Nanobody variants against NifX

Target, the nitrogen fixation protein NifX from Bacillales: MKVAFSTADGESINTHFGYSAAFDIYEITKGRYEKLATRVIINEENNNESDRIEERLNLIIDCTLLFITQIGPTAAARVTRNKIMPVKVKEDTLIKEQLDKLLKMLQTNPPLWLVKAMNDRTKEEEHLQS

Starting nanobody (VHH): EVQLVESGGGVVQPGGSLRLSCAASGFTFSQYTMYWYRQAAGIERELIATIFTSGSAGYVDSVKGRFTISRDNSENTMYLQMNSLRAEDTGLYYCARWRIGYGPGNYWGQGTLVTVSS

The site on NifX centred on a helix bearing Asp51, Glu54, Glu55, Asn58 and Leu59. Around it lay the strand and loop from Arg39 to Asn46, the loop residues Ile61 and Asp62, and Leu128 and Gln129 near the C-terminus. The starting binder hydrogen-bonded to the helix through CDR1 and CDR2 and laid Phe52 against it, while its framework covered target Ile42 and its CDR3 reached the nonpolar patch around target Leu59.

All contacts and outcomes here were computed from predicted structures, not measured. Residues are numbered sequentially along each chain, not by an antibody scheme.

1. Thr53→Lys replaced a CDR2 threonine that lay against target Glu54 and hydrogen-bonded to it through both backbone and side chain. The predicted affinity trailed far behind that of the starting design, which remained the current lead. No reliable binding pose emerged. A favourable charge apparently could not substitute for threonine's short-range bonds.

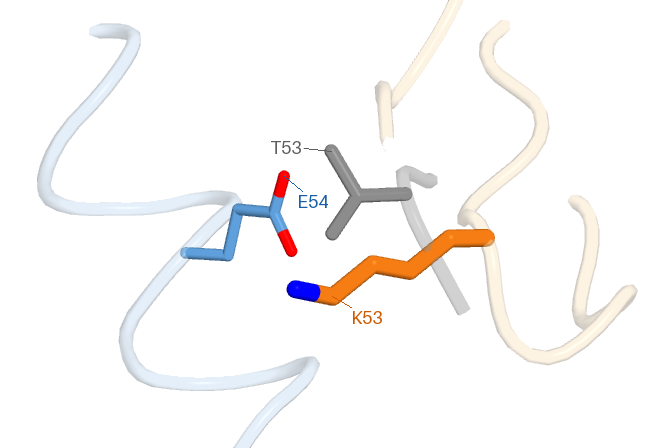
Thr53→Lys beside target Glu54, with the old side chain gray, the new one orange and the target blue. In every panel, a dashed line is a polar contact in that particular model; the description keeps to bonds found in a majority of the models.

2. Ser56→Gly removed a CDR2 hydroxyl that bonded to target Asp51. With this replacement, predicted binding improved, and the variant became the current lead. Glycine only grazed Asp51, so the bond seemed dispensable; extra backbone freedom may have let the loop turn more comfortably.

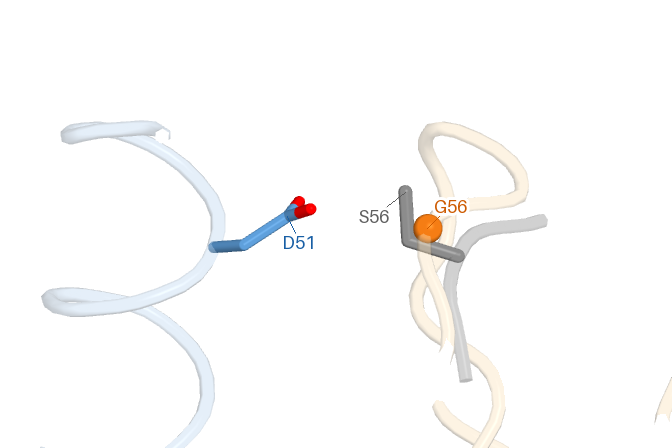
Ser56→Gly beside target Asp51.

3. Thr33→Lys/Gly58→Lys altered a CDR1 threonine bonded to target Glu54 and Asn58, and a CDR2 glycine that brushed target Asn43. The change seemed to hurt modelled binding badly and was dropped. The complex could not be placed with confidence. Either lysine might have crowded the interface, and this trial could not separate them.

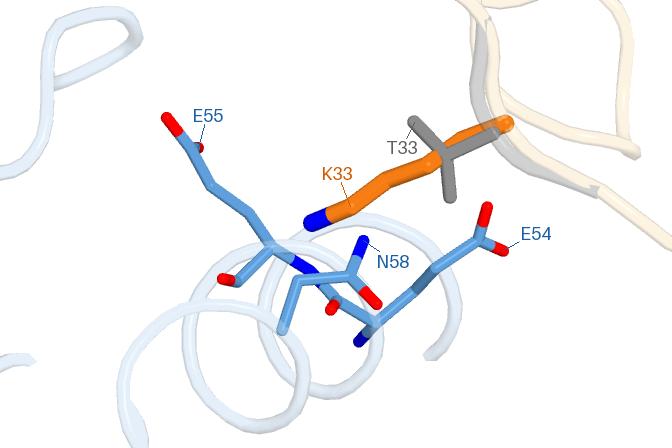
Thr33→Lys laid onto the earlier pose, with target Glu54, Glu55 and Asn58.

4. Gly101→Asn added a side chain where CDR3 faintly touched target Glu125. Binding was expected to increase relative to the current lead, and the replacement was kept. Asn101 had no consistent partner, but the pose shifted: binder Lys64 formed a salt bridge with target Glu45, and binder Pro104 took over from Ile100 against target Leu128. The benefit was probably indirect, through loop shape.

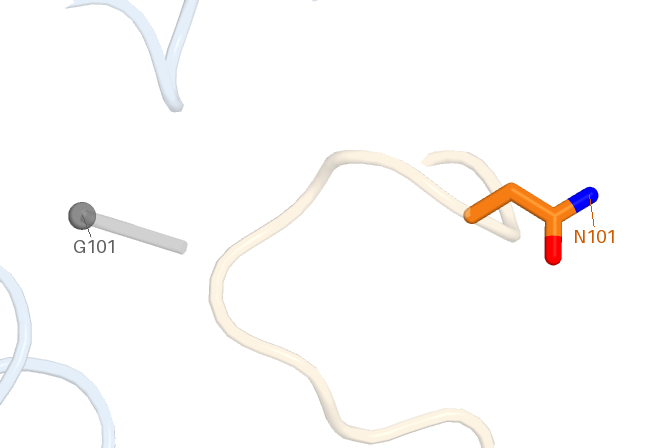
Gly101→Asn, with the old binder laid onto the new pose and no target residue near enough to draw.

5. Thr53→Tyr put an aromatic ring in place of the threonine doubly bonded to target Glu54. The predicted outcome was a steep decline, and the current lead stood. As with lysine, the pose was uncertain, suggesting that this position had room only for a compact side chain.

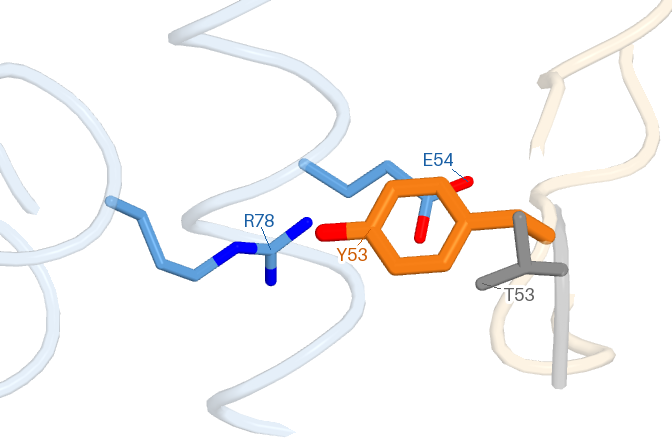
Thr53→Tyr laid onto the earlier pose, with target Glu54 and Arg78.

6. The Ser54→Lys variant was built from the current lead, in which this CDR2 serine bonded to target Asp51. It was predicted to be much the weaker binder and was set aside. Lysine scarcely met Asp51, the binder moved, and its Pro104 left target Leu128. The long side chain probably overshot a carboxylate that serine reached directly.

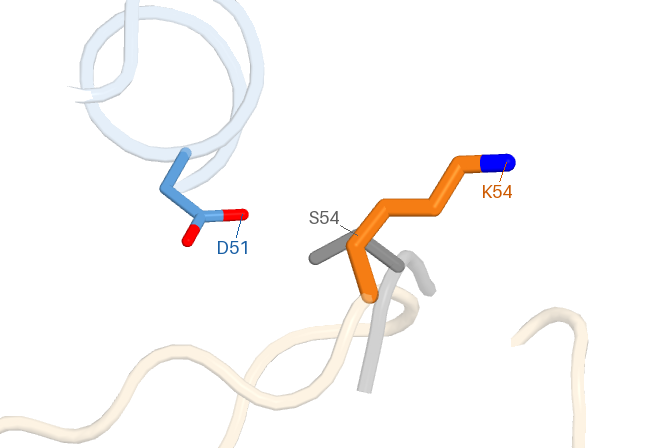
Ser54→Lys beside target Asp51.

7. Thr33→Lys, now alone, replaced the hydroxyl that bonded to target Glu54 and Asn58. The computed affinity fell far short of the current lead's, so threonine stayed. No dependable pose was found. This lysine was thus damaging without the one at binder position 58, plausibly because it could not fit against the helix.

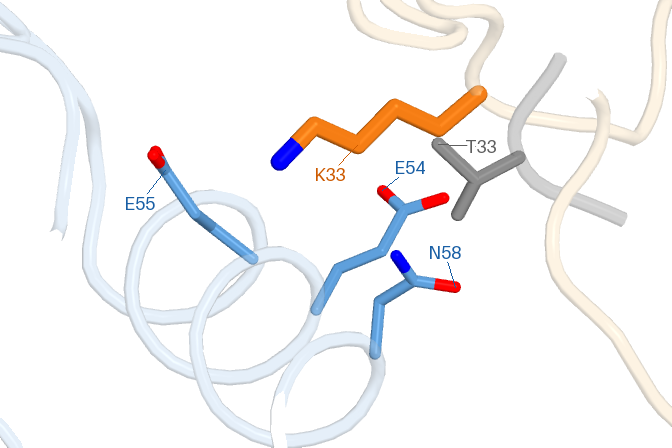
Thr33→Lys with target Glu54, Glu55 and Asn58.

8. Thr33→His/Arg97→Val changed the same threonine along with a CDR3 arginine in marginal contact with target Leu128. With this pair, modelled binding weakened sharply, and neither was kept. The binder's placement was unresolved. Losing the threonine's bonds would fit the lysine result, although the valine may also have contributed.

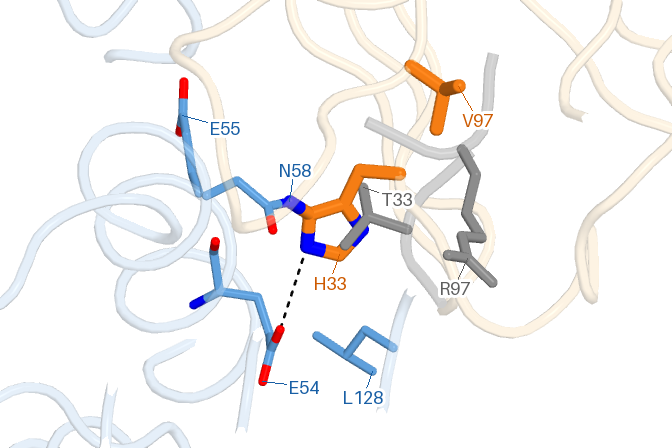
Thr33→His/Arg97→Val with target Glu54, Glu55, Asn58 and Leu128.

9. Trp98→Leu shrank a CDR3 residue that by then rested on target Ile61. The change seemed to hurt in the prediction and was discarded. Leucine found no lasting contact, and in the shifted pose binder Tyr102 and Pro104 came away from target Leu59 and Leu128, respectively. Binder Arg99 paired with target Glu125 and leaned on Leu128, but also approached the like-charged target Arg121. The broad indole probably helped seat the whole loop.

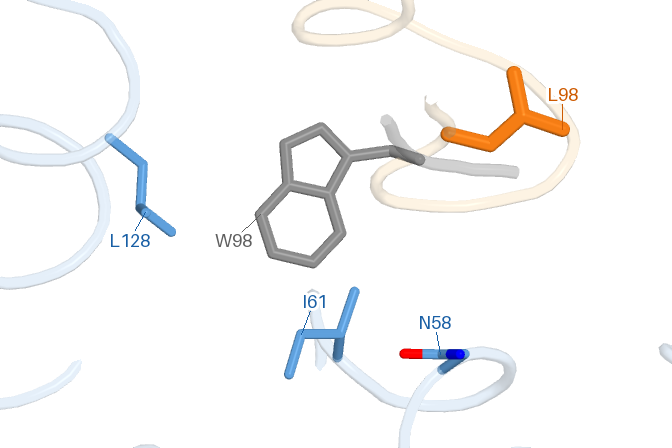
Trp98→Leu with target Asn58, Ile61 and Leu128.

10. Gly58→Ser/Arg99→Lys altered two light contacts, the glycine's with target Asn43 and the CDR3 arginine's with target Val40 and Leu59. Binding was expected to decrease relative to the current lead, which was retained. Serine pressed against Asn43, while lysine skimmed target Ile61. As the pose moved, binder Trp98 gained target Asn58, and binder Ile100 displaced Pro104 on target Leu128. The new packing apparently did not repay the rearrangement, though neither replacement could be singled out.

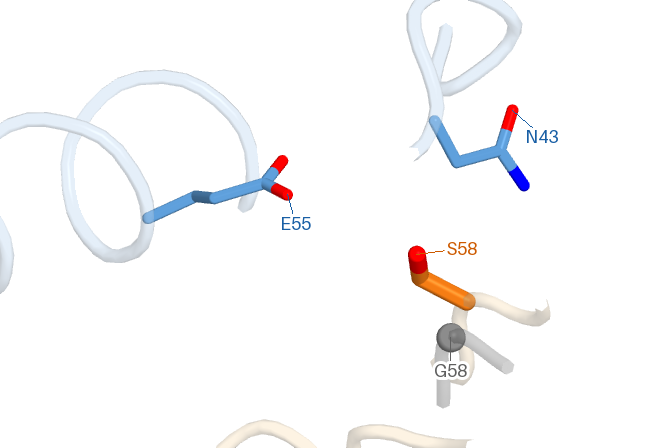
Gly58→Ser with target Asn43 and Glu55.

11. Tyr102→Phe took the hydroxyl off a CDR3 ring lying against target Arg39 and Leu59. The computed outcome was essentially no change, and the current lead kept tyrosine. Phenylalanine held both contacts, implying that the hydroxyl contributed little.

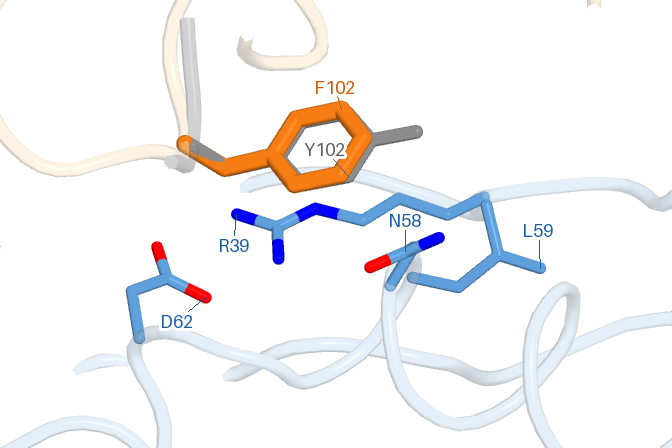
Tyr102→Phe with target Arg39, Asn58, Leu59 and Asp62.

12. The Thr50→Ser variant lacked one methyl group at a CDR2 position that hardly reached target Asn43. It was modelled as by far the weaker binder and was not carried forward. There was no trustworthy pose, a result that so faint a contact did not explain. The methyl may have braced neighbouring binder residues.

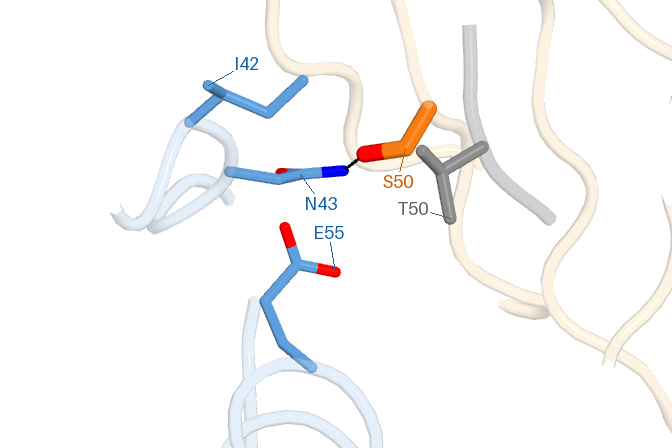
Thr50→Ser with target Ile42, Asn43 and Glu55.

13. Ser54→Tyr exchanged the serine bonded to target Asp51 for a phenol. The predicted affinity lagged far behind that of the current lead, and serine stayed. The variant settled into no convincing pose. Taken with the lysine result, this suggested a need for a small hydrogen-bond donor close to the backbone.

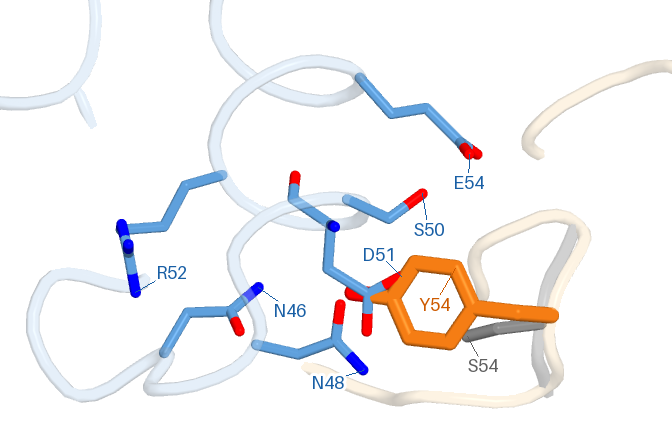
Ser54→Tyr laid onto the earlier pose, with target residues including Asp51, Arg52 and Glu54.

14. Tyr32→Arg/Tyr102→Ala replaced a CDR1 ring that grazed target Leu128 and the CDR3 ring resting on target Arg39 and Leu59. With both replacements, predicted binding improved, and this became the current lead. Arg32 still only grazed Leu128, and Ala102 lightly touched target Arg39, Asn58, Ile61 and Asp62. Binder Arg99 now lay on target Leu59, the backbone of binder Asn101 bonded to target Arg39, and binder Pro104 reached target Gln129, although the salt bridge to target Glu45 was lost. Alanine may have let CDR3 settle closer, or arginine may have suited the acidic site; neither was tried alone.

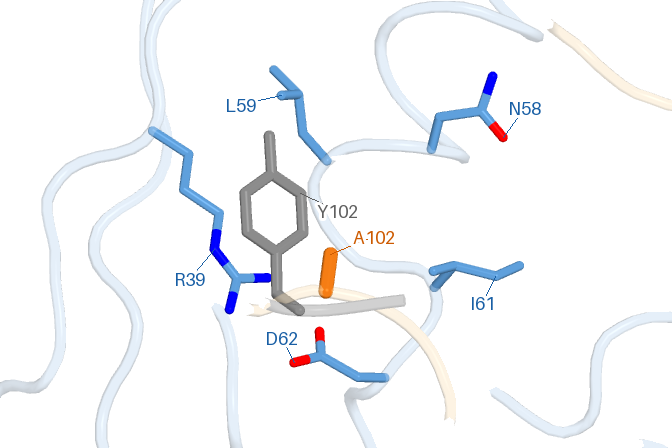
Tyr102→Ala with target Arg39, Asn58, Leu59, Ile61 and Asp62.

15. Arg99→Met/Ala102→Asn changed the arginine on target Leu59 and the alanine loosely touching target Arg39 and its surroundings. The pair seemed to hurt computed binding and was dropped. Methionine covered target Ile42 and Leu59, while Asn102 had no stable partner. Binder Ile100 gained target Arg39, and binder Pro104 moved from target Gln129 to Asp62. The backbone bond to Arg39 disappeared, a loss that perhaps outweighed the added nonpolar contact.

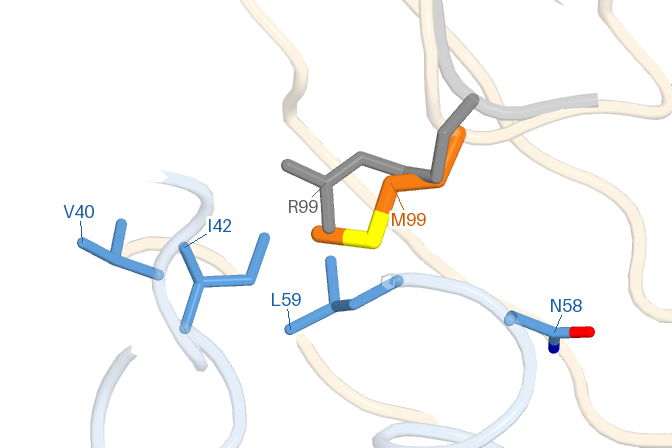
Arg99→Met with target Val40, Ile42, Asn58 and Leu59.

16. Gly58→Arg placed a long cation where glycine had skirted target Ile42 and Asn43. Binding was expected to decrease greatly, leaving the current lead unchanged. Yet arginine formed a salt bridge with target Glu55, and binder Lys64 regained its bridge to target Glu45. These contacts did not explain the result. Crowding or backbone strain was possible, since every variant with a side chain here fared worse.

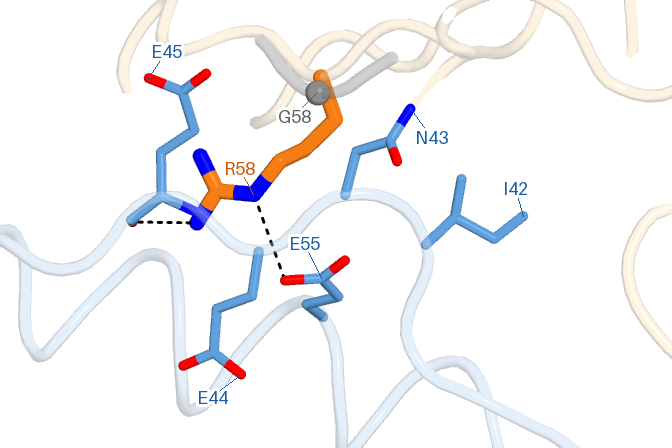
Gly58→Arg with target Ile42, Asn43, Glu44, Glu45 and Glu55.

17. Asn101→Gly/Tyr107→Asn restored the original glycine where the CDR3 backbone bonded to target Arg39, and replaced a CDR3 tyrosine with no regular target contact. The predicted outcome was an improvement, and both were kept. The bond survived, needing no side chain, and binder Ala102 now sat against target Arg39 and Leu59. Asn107 found no steady partner either. The loop probably fitted more closely, through either replacement or both.

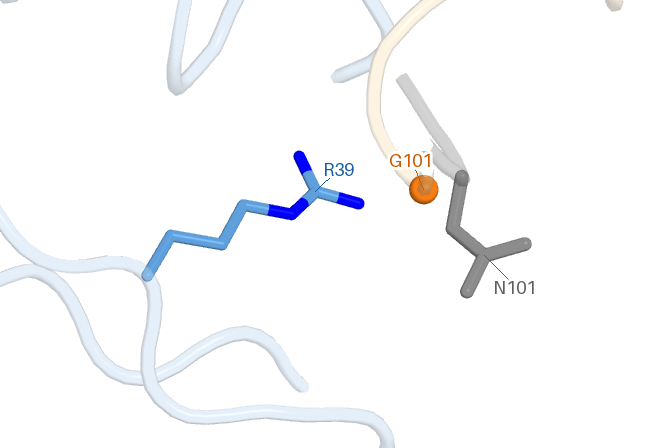
Asn101→Gly beside target Arg39.

The best design overall came from trial 17 and was predicted to bind far better than the start, with a confidently modelled interface. Its net replacements were Tyr32→Arg/Ser56→Gly/Tyr102→Ala/Tyr107→Asn.

Final sequence: EVQLVESGGGVVQPGGSLRLSCAASGFTFSQRTMYWYRQAAGIERELIATIFTSGGAGYVDSVKGRFTISRDNSENTMYLQMNSLRAEDTGLYYCARWRIGAGPGNNWGQGTLVTVSS

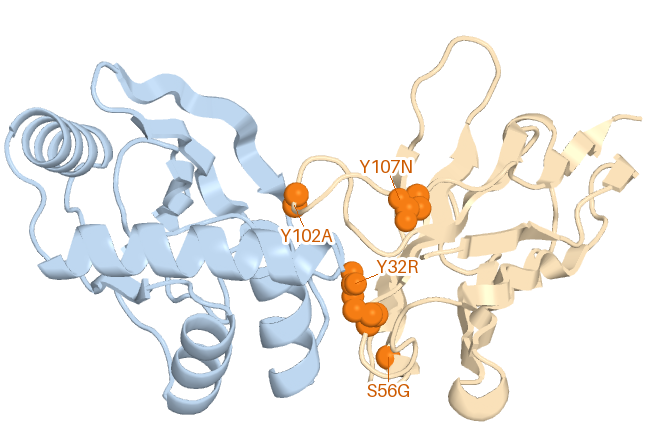
The final complex, with NifX pale blue, the binder pale orange and the side chains that differ from the start as orange spheres.

Against this target, the predictions favoured short hydroxyl side chains facing the acidic helix: binder Thr33 for target Glu54 and Asn58, Thr53 for target Glu54, and Ser54 for target Asp51. Binder Tyr35 bonded to target Asn58, Phe52 lay along the helix, and Leu47 covered target Ile42, though these were never varied. Nearby, the binder did best with threonine at 50 and glycine at 56 and 58.

In CDR3, the predictions favoured a large aromatic, Trp98, on target Ile61 and Leu128. The best loop also had Arg99 lying on target Leu59 and bonding to the backbone of target Val40, small residues at 101 and 102 beside target Arg39, and Pro104 on target Leu128 and Gln129. The main things to avoid were long or bulky side chains at binder positions 33, 53, 54 and 58, even positive ones that seemed to complement the target's charge, and any trimming of binder Thr50 or Trp98.